# Editing a minibinder against a TetR/AcrR regulator

Our target is a TetR/AcrR family transcriptional regulator from Actinomycetota. The site is mostly helical, with hydrophobic side chains set among charged ones. The binder has 65 residues. Every structure and outcome here is computed, and nothing is measured.

Target sequence: MRRRRGEELDTAIRTAVMTLLTRGGPAAVTMEAVAAAAQTSKPVLYRRWPDSRALLRDALLRTAVAEVPHSDTGSYRGDMLTVLRGWAALFTGPHAPAVRAVIAAMTHDADLAEAFRADVIGWRKEEMAALLARGVARGDVRSDVPVDIARELGQSVLWHRLLVTGDPITDELVVRIVDEVLVPLTAPNEKSGSLTSPPSDPDCAFGGG

Starting binder: MTEEEKREARRRGRRLARYLEKHAKTTPDRYFGRMLAKALEEGDSETIQHILYIFYDLLEELEAQ

Backbone model:
Amino acid sequence: MRRRRGEELDTAIRTAVMTLLTRGGPAAVTMEAVAAAAQTSKPVLYRRWPDSRALLRDALLRTAVAEVPHSDTGSYRGDMLTVLRGWAALFTGPHAPAVRAVIAAMTHDADLAEAFRADVIGWRKEEMAALLARGVARGDVRSDVPVDIARELGQSVLWHRLLVTGDPITDELVVRIVDEVLVPLTAPNEKSGSLTSPPSDPDCAFGGG
Amino acid sequence: MTEEEKREARRRGRRLARYLEKHAKTTPDRYFGRMLAKALEEGDSETIQHILYIFYDLLEELEAQ
């Protein structure tokens, strides 16, 4: 029980936070409410987190890491498919309402906005830039790619559907974003690139296959 | 934070930063390692303390040795 309770307890705590976020936003996430929902005690929580804001930040981070894993598949296309499928799973799964609640609260809670950007968004942006950099080194991404735009485009479509339109987020959409937008935007230019282009990546030469 | 808490956060932060510099393998760990290093350089005790909480389990293991 104690060993199984450790993992089960962590899962229960994270689930409690996400459920409370869905129901009443960040303000609903109190140490008392989380303890009750996770069937544990406030002293157990306070051993690890100094307050409910720290607990909230940790739950958001752990959820993001679990659902959108790191990817290094050997091609830009493969890496982007893996990452965007993770975003899609997050946005179509049980945590989507909590994500919307956090984004809505950020409009009037500057400390939450700073924390979310630092803890979740910041390393995601670096990961997306790193995917492009690996592609440049391999030769399947052009060296003059506009990194600031290219690293944002894929997930921007998913955010737009989650927060604004409500249109479905499907695997077909993810594949289309990668194959119709991101790969064409980032592919080496064969004409002008004949000067110093790196060797072609097999996935880039294979054309999304 | 008290001055003693700030000093303890910096001490633990330097230990964690050295560990992450040598051993971080994932993007989040490298990212937070860089954020920690910058916070240590700038004396940003609140950011240091936040990152210590992110790595709570790791710190407990390091400090038990």

The binder's second helix lies against target Asp119, Trp123 and Glu126, while its third runs past target Arg48, Pro50 and Leu61. Each mutant is made from the best design so far, which we'll call the template, and compared with it.

## 1. Positions 27 and 53

The variant with serine in place of Thr27 and arginine in place of Tyr53 gains predicted affinity. In helix 2, Thr27 rests against target Trp123 and Glu127, whereas serine hydrogen-bonds to Trp123. In helix 3, Tyr53 touches only target Pro50; arginine adds Arg48, Trp49 and a backbone hydrogen bond with Arg62.

That broader reach may outweigh two losses, binder Phe32's contact with target Trp123 and binder Asp57's salt bridge to target Arg48. Both edits enter the template.

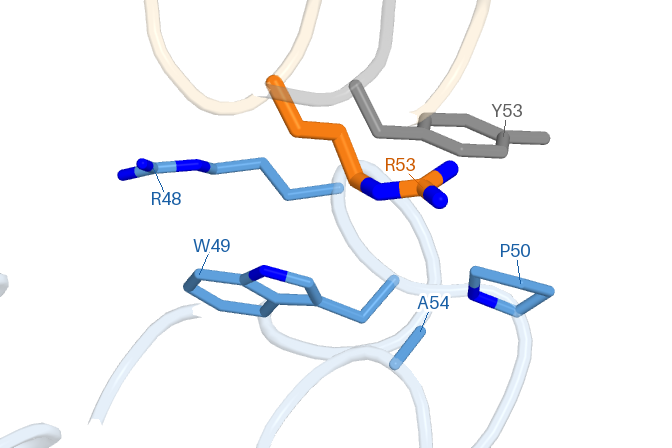
Arginine (orange) in place of Tyr53 (gray), with target Arg48, Trp49 and Pro50 in blue. Here and below, any dashes link polar atoms that lie close in one sampled model; some don't hold up in repeat predictions, and the text doesn't count them.

## 2. Positions 32 and 60

Here's what leucine in place of Phe32 and serine in place of Glu60 do: they sharply lower predicted affinity. Phe32 sits against target Leu61 and Asp119, while Glu60 has no lasting partner. The mutant cannot be placed reliably, so we can only suspect that it misses the aromatic ring.

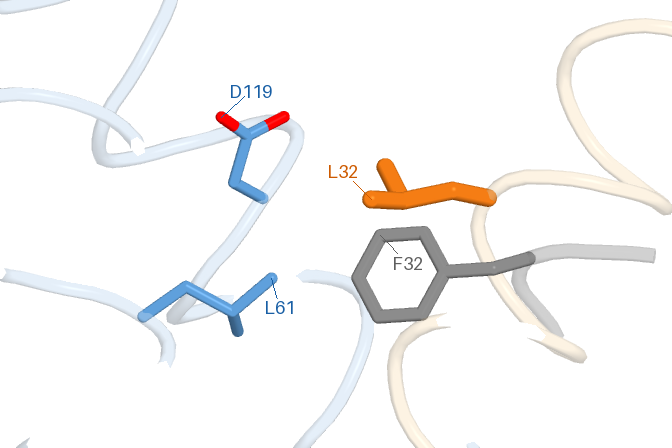
Leucine in place of Phe32, with target Leu61 and Asp119.

## 3. Positions 35 and 47

With arginine in place of Met35 and glutamate in place of Thr47, modelled affinity goes up. Met35, in helix 2, only grazes target Ala118. Arginine packs against it, hydrogen-bonds to its backbone and forms a salt bridge with target Asp119, which probably compensates for the positive target Arg57 nearby. Position 47 makes no steady contact either way. We carry both edits forward.

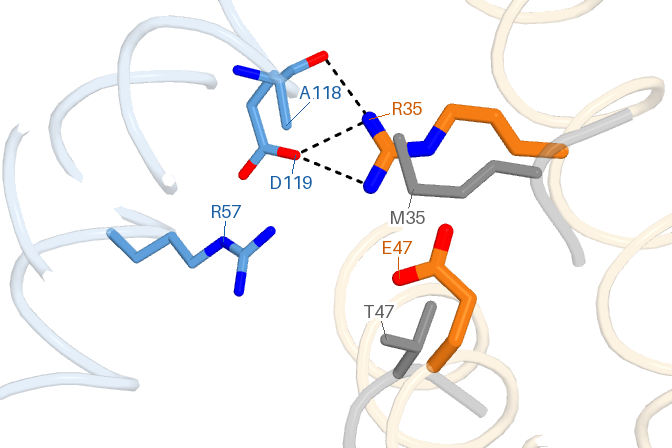
Arginine in place of Met35 and glutamate in place of Thr47, with target Arg57, Ala118 and Asp119.

## 4. Positions 35 and 56

Built from the template, the mutant with methionine in place of Arg35 and aspartate in place of Tyr56 is predicted to be much the weaker binder. It removes the side chains that pair with target Asp119 and lie against target Arg48. Either loss could matter, and no dependable pose shows what replaces them.

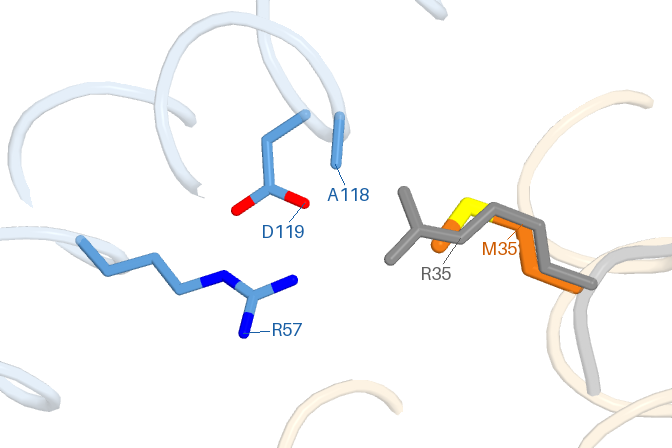
Methionine in place of Arg35, with target Arg57, Ala118 and Asp119.

## 5. Positions 34 and 56

The variant with lysine in place of Arg34 and tryptophan in place of Tyr56 roughly keeps its predicted affinity. Arginine's salt bridge to target Glu126 fades to a glancing contact, while tryptophan leans on target Arg48 as tyrosine does. The edits may each be neutral, or they may cancel. The template stays.

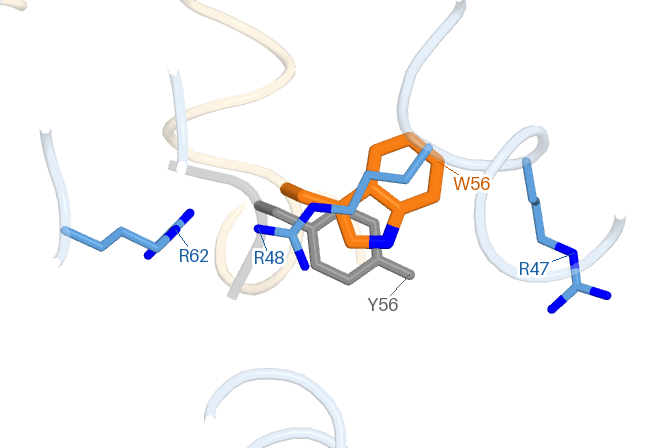
Tryptophan in place of Tyr56, with target Arg47, Arg48 and Arg62.

## 6. Positions 28, 41 and 56

Here's what phenylalanine in place of Pro28, lysine in place of Glu41 and tryptophan in place of Tyr56 do: they raise computed affinity. Proline touches target Val65 and Trp123; phenylalanine also reaches Leu61, and binder Phe32 regains its contact with Trp123.

Position 41 stays out of steady contact, and position 56 still meets target Arg48. Fuller coverage of the hydrophobic patch is a plausible explanation, though no edit is isolated. All three join the template.

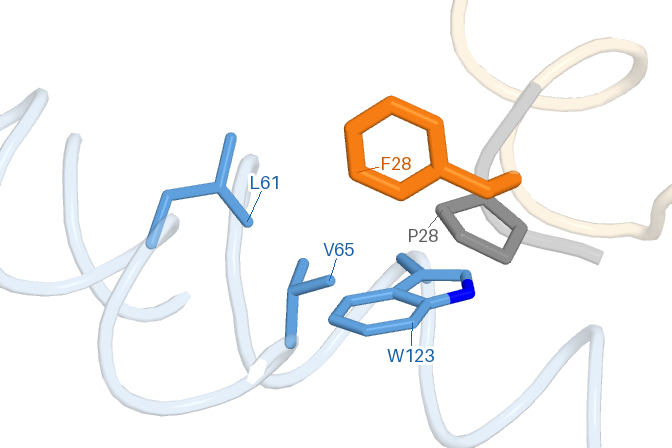
Phenylalanine in place of Pro28, with target Leu61, Val65 and Trp123.

## 7. Positions 53 and 56

With phenylalanine in place of Arg53 and glutamate in place of Trp56, expected affinity goes down steeply. Arg53 engages target Trp49, Pro50 and Arg62, but phenylalanine merely brushes that area. Glutamate trades packing against target Arg48 for a salt bridge, which apparently cannot make up for the lost contacts.

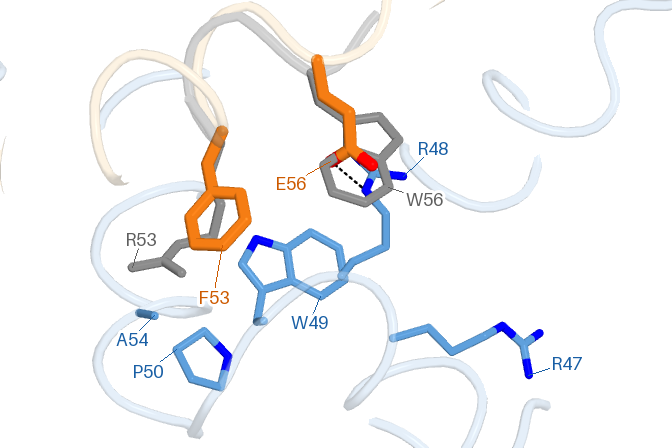
Phenylalanine in place of Arg53 and glutamate in place of Trp56, with target Arg48, Trp49 and Pro50.

## 8. Positions 28, 34 and 53

Give the template leucine in place of Phe28, glutamate in place of Arg34 and alanine in place of Arg53, and the prediction is a far weaker binder. Leucine keeps target Val65 and Trp123 but misses Leu61. Glutamate loses the bridge to target Glu126. Alanine retains the backbone hydrogen bond with target Arg62 but gives up Trp49 and Pro50. Binder Phe32 also leaves target Trp123, so the cost may be widely shared.

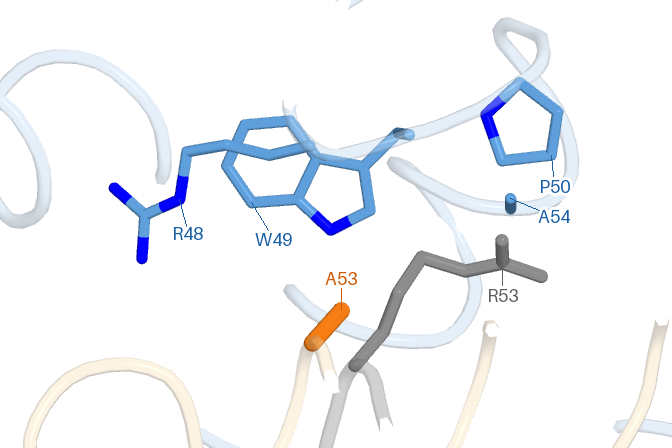
Alanine in place of Arg53, with target Arg48, Trp49 and Pro50.

## 9. Positions 35 and 56

The variant with glutamine in place of Arg35 and phenylalanine in place of Trp56 loses much of its predicted affinity. Its placement is uncertain. Phenylalanine could still offer target Arg48 a ring, but neutral glutamine cannot form a salt bridge with target Asp119, so suspicion falls on losing Arg35, as in mutant 4.

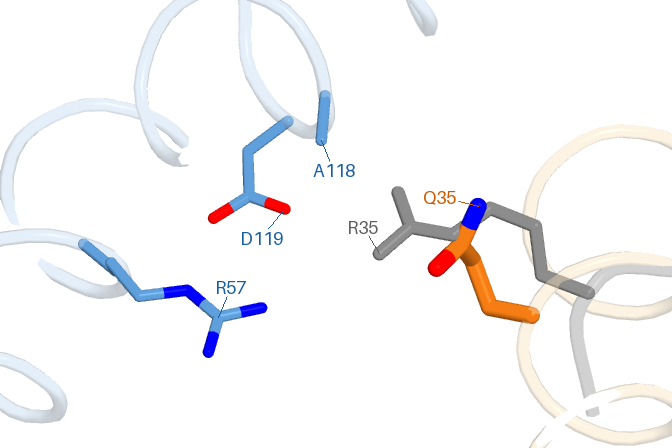
Glutamine in place of Arg35, with target Arg57, Ala118 and Asp119.

## 10. Positions 27 and 34

Here's what arginine in place of Ser27 and glutamate in place of Arg34 do: they lower modelled affinity. In this template Ser27 touches target Glu127, and arginine adds Ala130. Glutamate, however, loses contact with target Glu126. Putting an acid where a base pairs with an acid is the likelier cause.

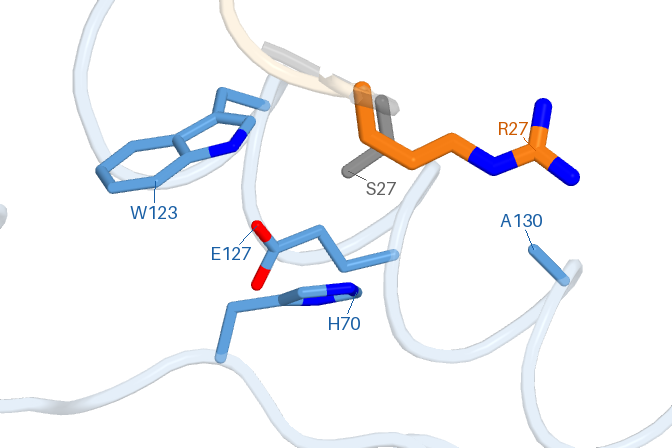
Arginine in place of Ser27, with target Trp123, Glu127 and Ala130.

## 11. Positions 34, 54 and 57

With methionine in place of Arg34, histidine in place of Ile54 and glutamate in place of Asp57, predicted affinity falls a long way. In helix 3, histidine keeps isoleucine's contacts with target Leu61 and Arg62 and adds hydrogen bonds to Asp58 and Asp119.

But methionine drops the bridge to target Glu126, and the acid at 57, already near target Asp10, now approaches Glu7 too. Those changes, or the cost of burying a polar ring, may outweigh the new bonds.

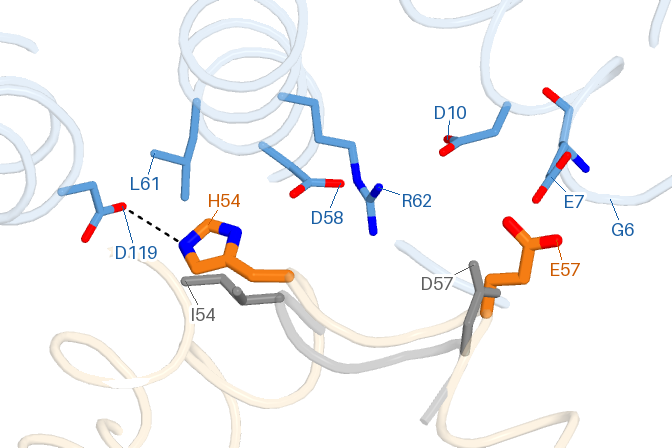
Histidine in place of Ile54 and glutamate in place of Asp57, with target Glu7, Asp10, Asp58, Leu61 and Asp119.

## 12. Positions 28 and 53

Made from the template, the mutant with aspartate in place of Phe28 and proline in place of Arg53 is expected to bind far more weakly. No trustworthy pose emerges, so we reason from chemistry. Aspartate puts a charge where a ring covers target Leu61, Val65 and Trp123. Proline removes the long side chain lying on target Trp49 and Pro50, and may distort helix 3.

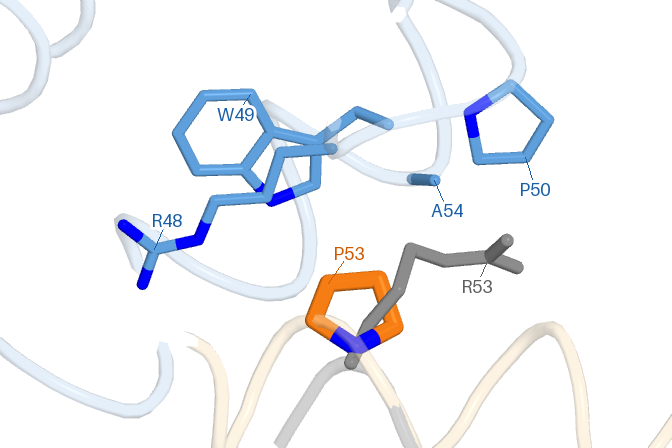
Proline in place of Arg53, with target Arg48, Trp49 and Pro50.

## 13. Positions 32, 54 and 57

The variant with alanine in place of Phe32, methionine in place of Ile54 and arginine in place of Asp57 loses predicted affinity heavily. Arginine turns a like-charge encounter with target Asp10 into a salt bridge and hydrogen-bonds to the backbone of Gly6. Methionine preserves isoleucine's contacts.

Alanine, though, loses target Leu61, Asp119 and Trp123, and binder Arg53 loses its backbone bond with target Arg62. As in mutant 2, the missing ring is a likely cause.

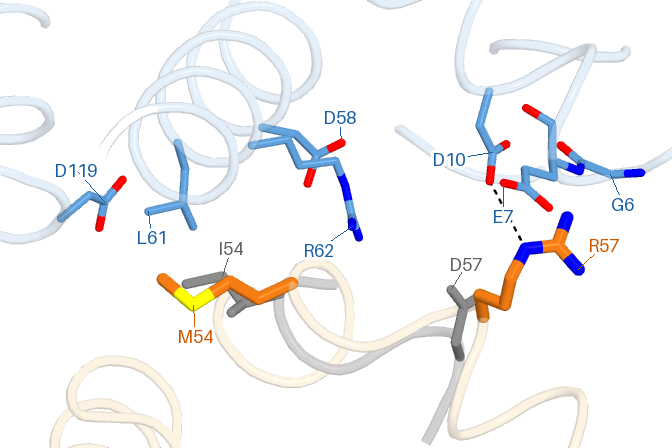
Methionine in place of Ile54 and arginine in place of Asp57, with target Gly6, Asp10, Leu61 and Arg62.

## 14. Positions 27, 34 and 53

Here's what threonine in place of Ser27, lysine in place of Arg34 and aspartate in place of Arg53 do: they reduce computed affinity. Threonine touches target Glu126 as well as Glu127, but lysine fails to hold Glu126, and aspartate loses Trp49, Pro50 and Arg62. Since mutant 5 tolerates the lysine, position 53 seems the stronger suspect.

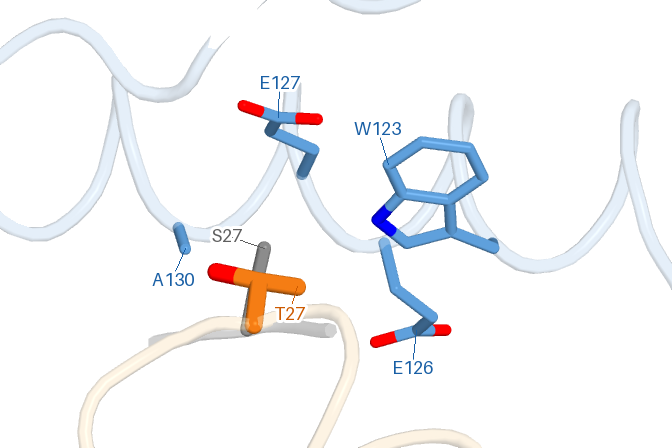
Threonine in place of Ser27, with target Trp123, Glu126 and Glu127.

## 15. Positions 28 and 57

With glutamine in place of Phe28 and alanine in place of Asp57, modelled affinity drops sharply. Glutamine keeps target Trp123 but loses Leu61 and Val65. Alanine removes the charge near target Asp10 and touches Gly6.

The binder also shifts: its Arg53 gains target Arg48 and its Trp56 gains Leu9 and Asp10, while its Ser27 leaves Glu127 and its Phe32 leaves Leu61 and Trp123. New contacts along helix 3 seem unable to repay the loosening of helix 2.

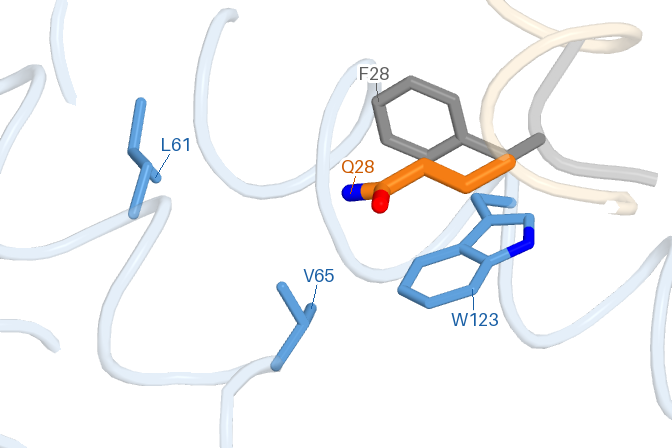
Glutamine in place of Phe28, with target Leu61, Val65 and Trp123.

## What this target wants

The best design is mutant 6, predicted to bind far better than the start, with a confidently modelled interface. It carries Ser27, Phe28, Arg35, Lys41, Glu47, Arg53 and Trp56.

Final binder: MTEEEKREARRRGRRLARYLEKHAKTSFDRYFGRRLAKALKEGDSEEIQHILRIFWDLLEELEAQ

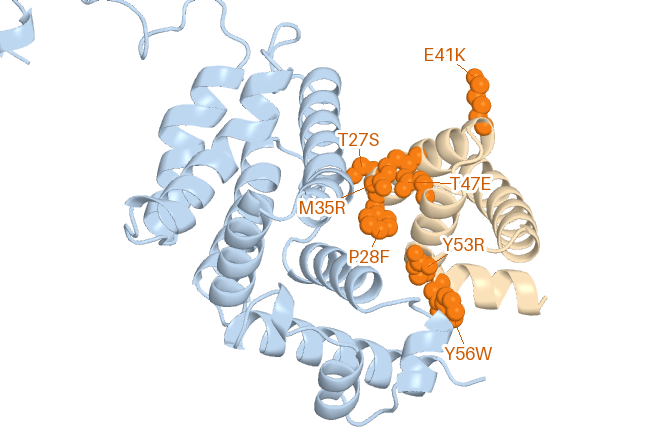
The final complex, with the target pale blue, the binder pale orange and side chains that differ from the start as orange spheres.

Because edits always come in groups, advice on single positions is inference. On binder helix 2, the predictions favor phenylalanines at 28 and 32, together covering target Leu61, Val65 and Trp123. Beside them they favor arginines at 34 and 35, paired with target Glu126 and Asp119, although lysine may serve at 34.

On helix 3, they favor arginine at 53 against target Trp49 and Pro50, and tyrosine or tryptophan at 56 against target Arg48. Binder Ile54 rests on target Leu61, but its alternatives are never tested cleanly. Binder Tyr31 and His50 also line the interface, and binder Glu61 pairs with target Arg3; none of these three is varied. The contacts show no role for Lys41 or Glu47.

The predictions discourage smaller or polar side chains at 28 and 32, an acid at 34, a neutral residue at 35 and replacing Arg53. In these mutants, an extra salt bridge or hydrogen bond elsewhere does not rescue a design that gives up those central contacts.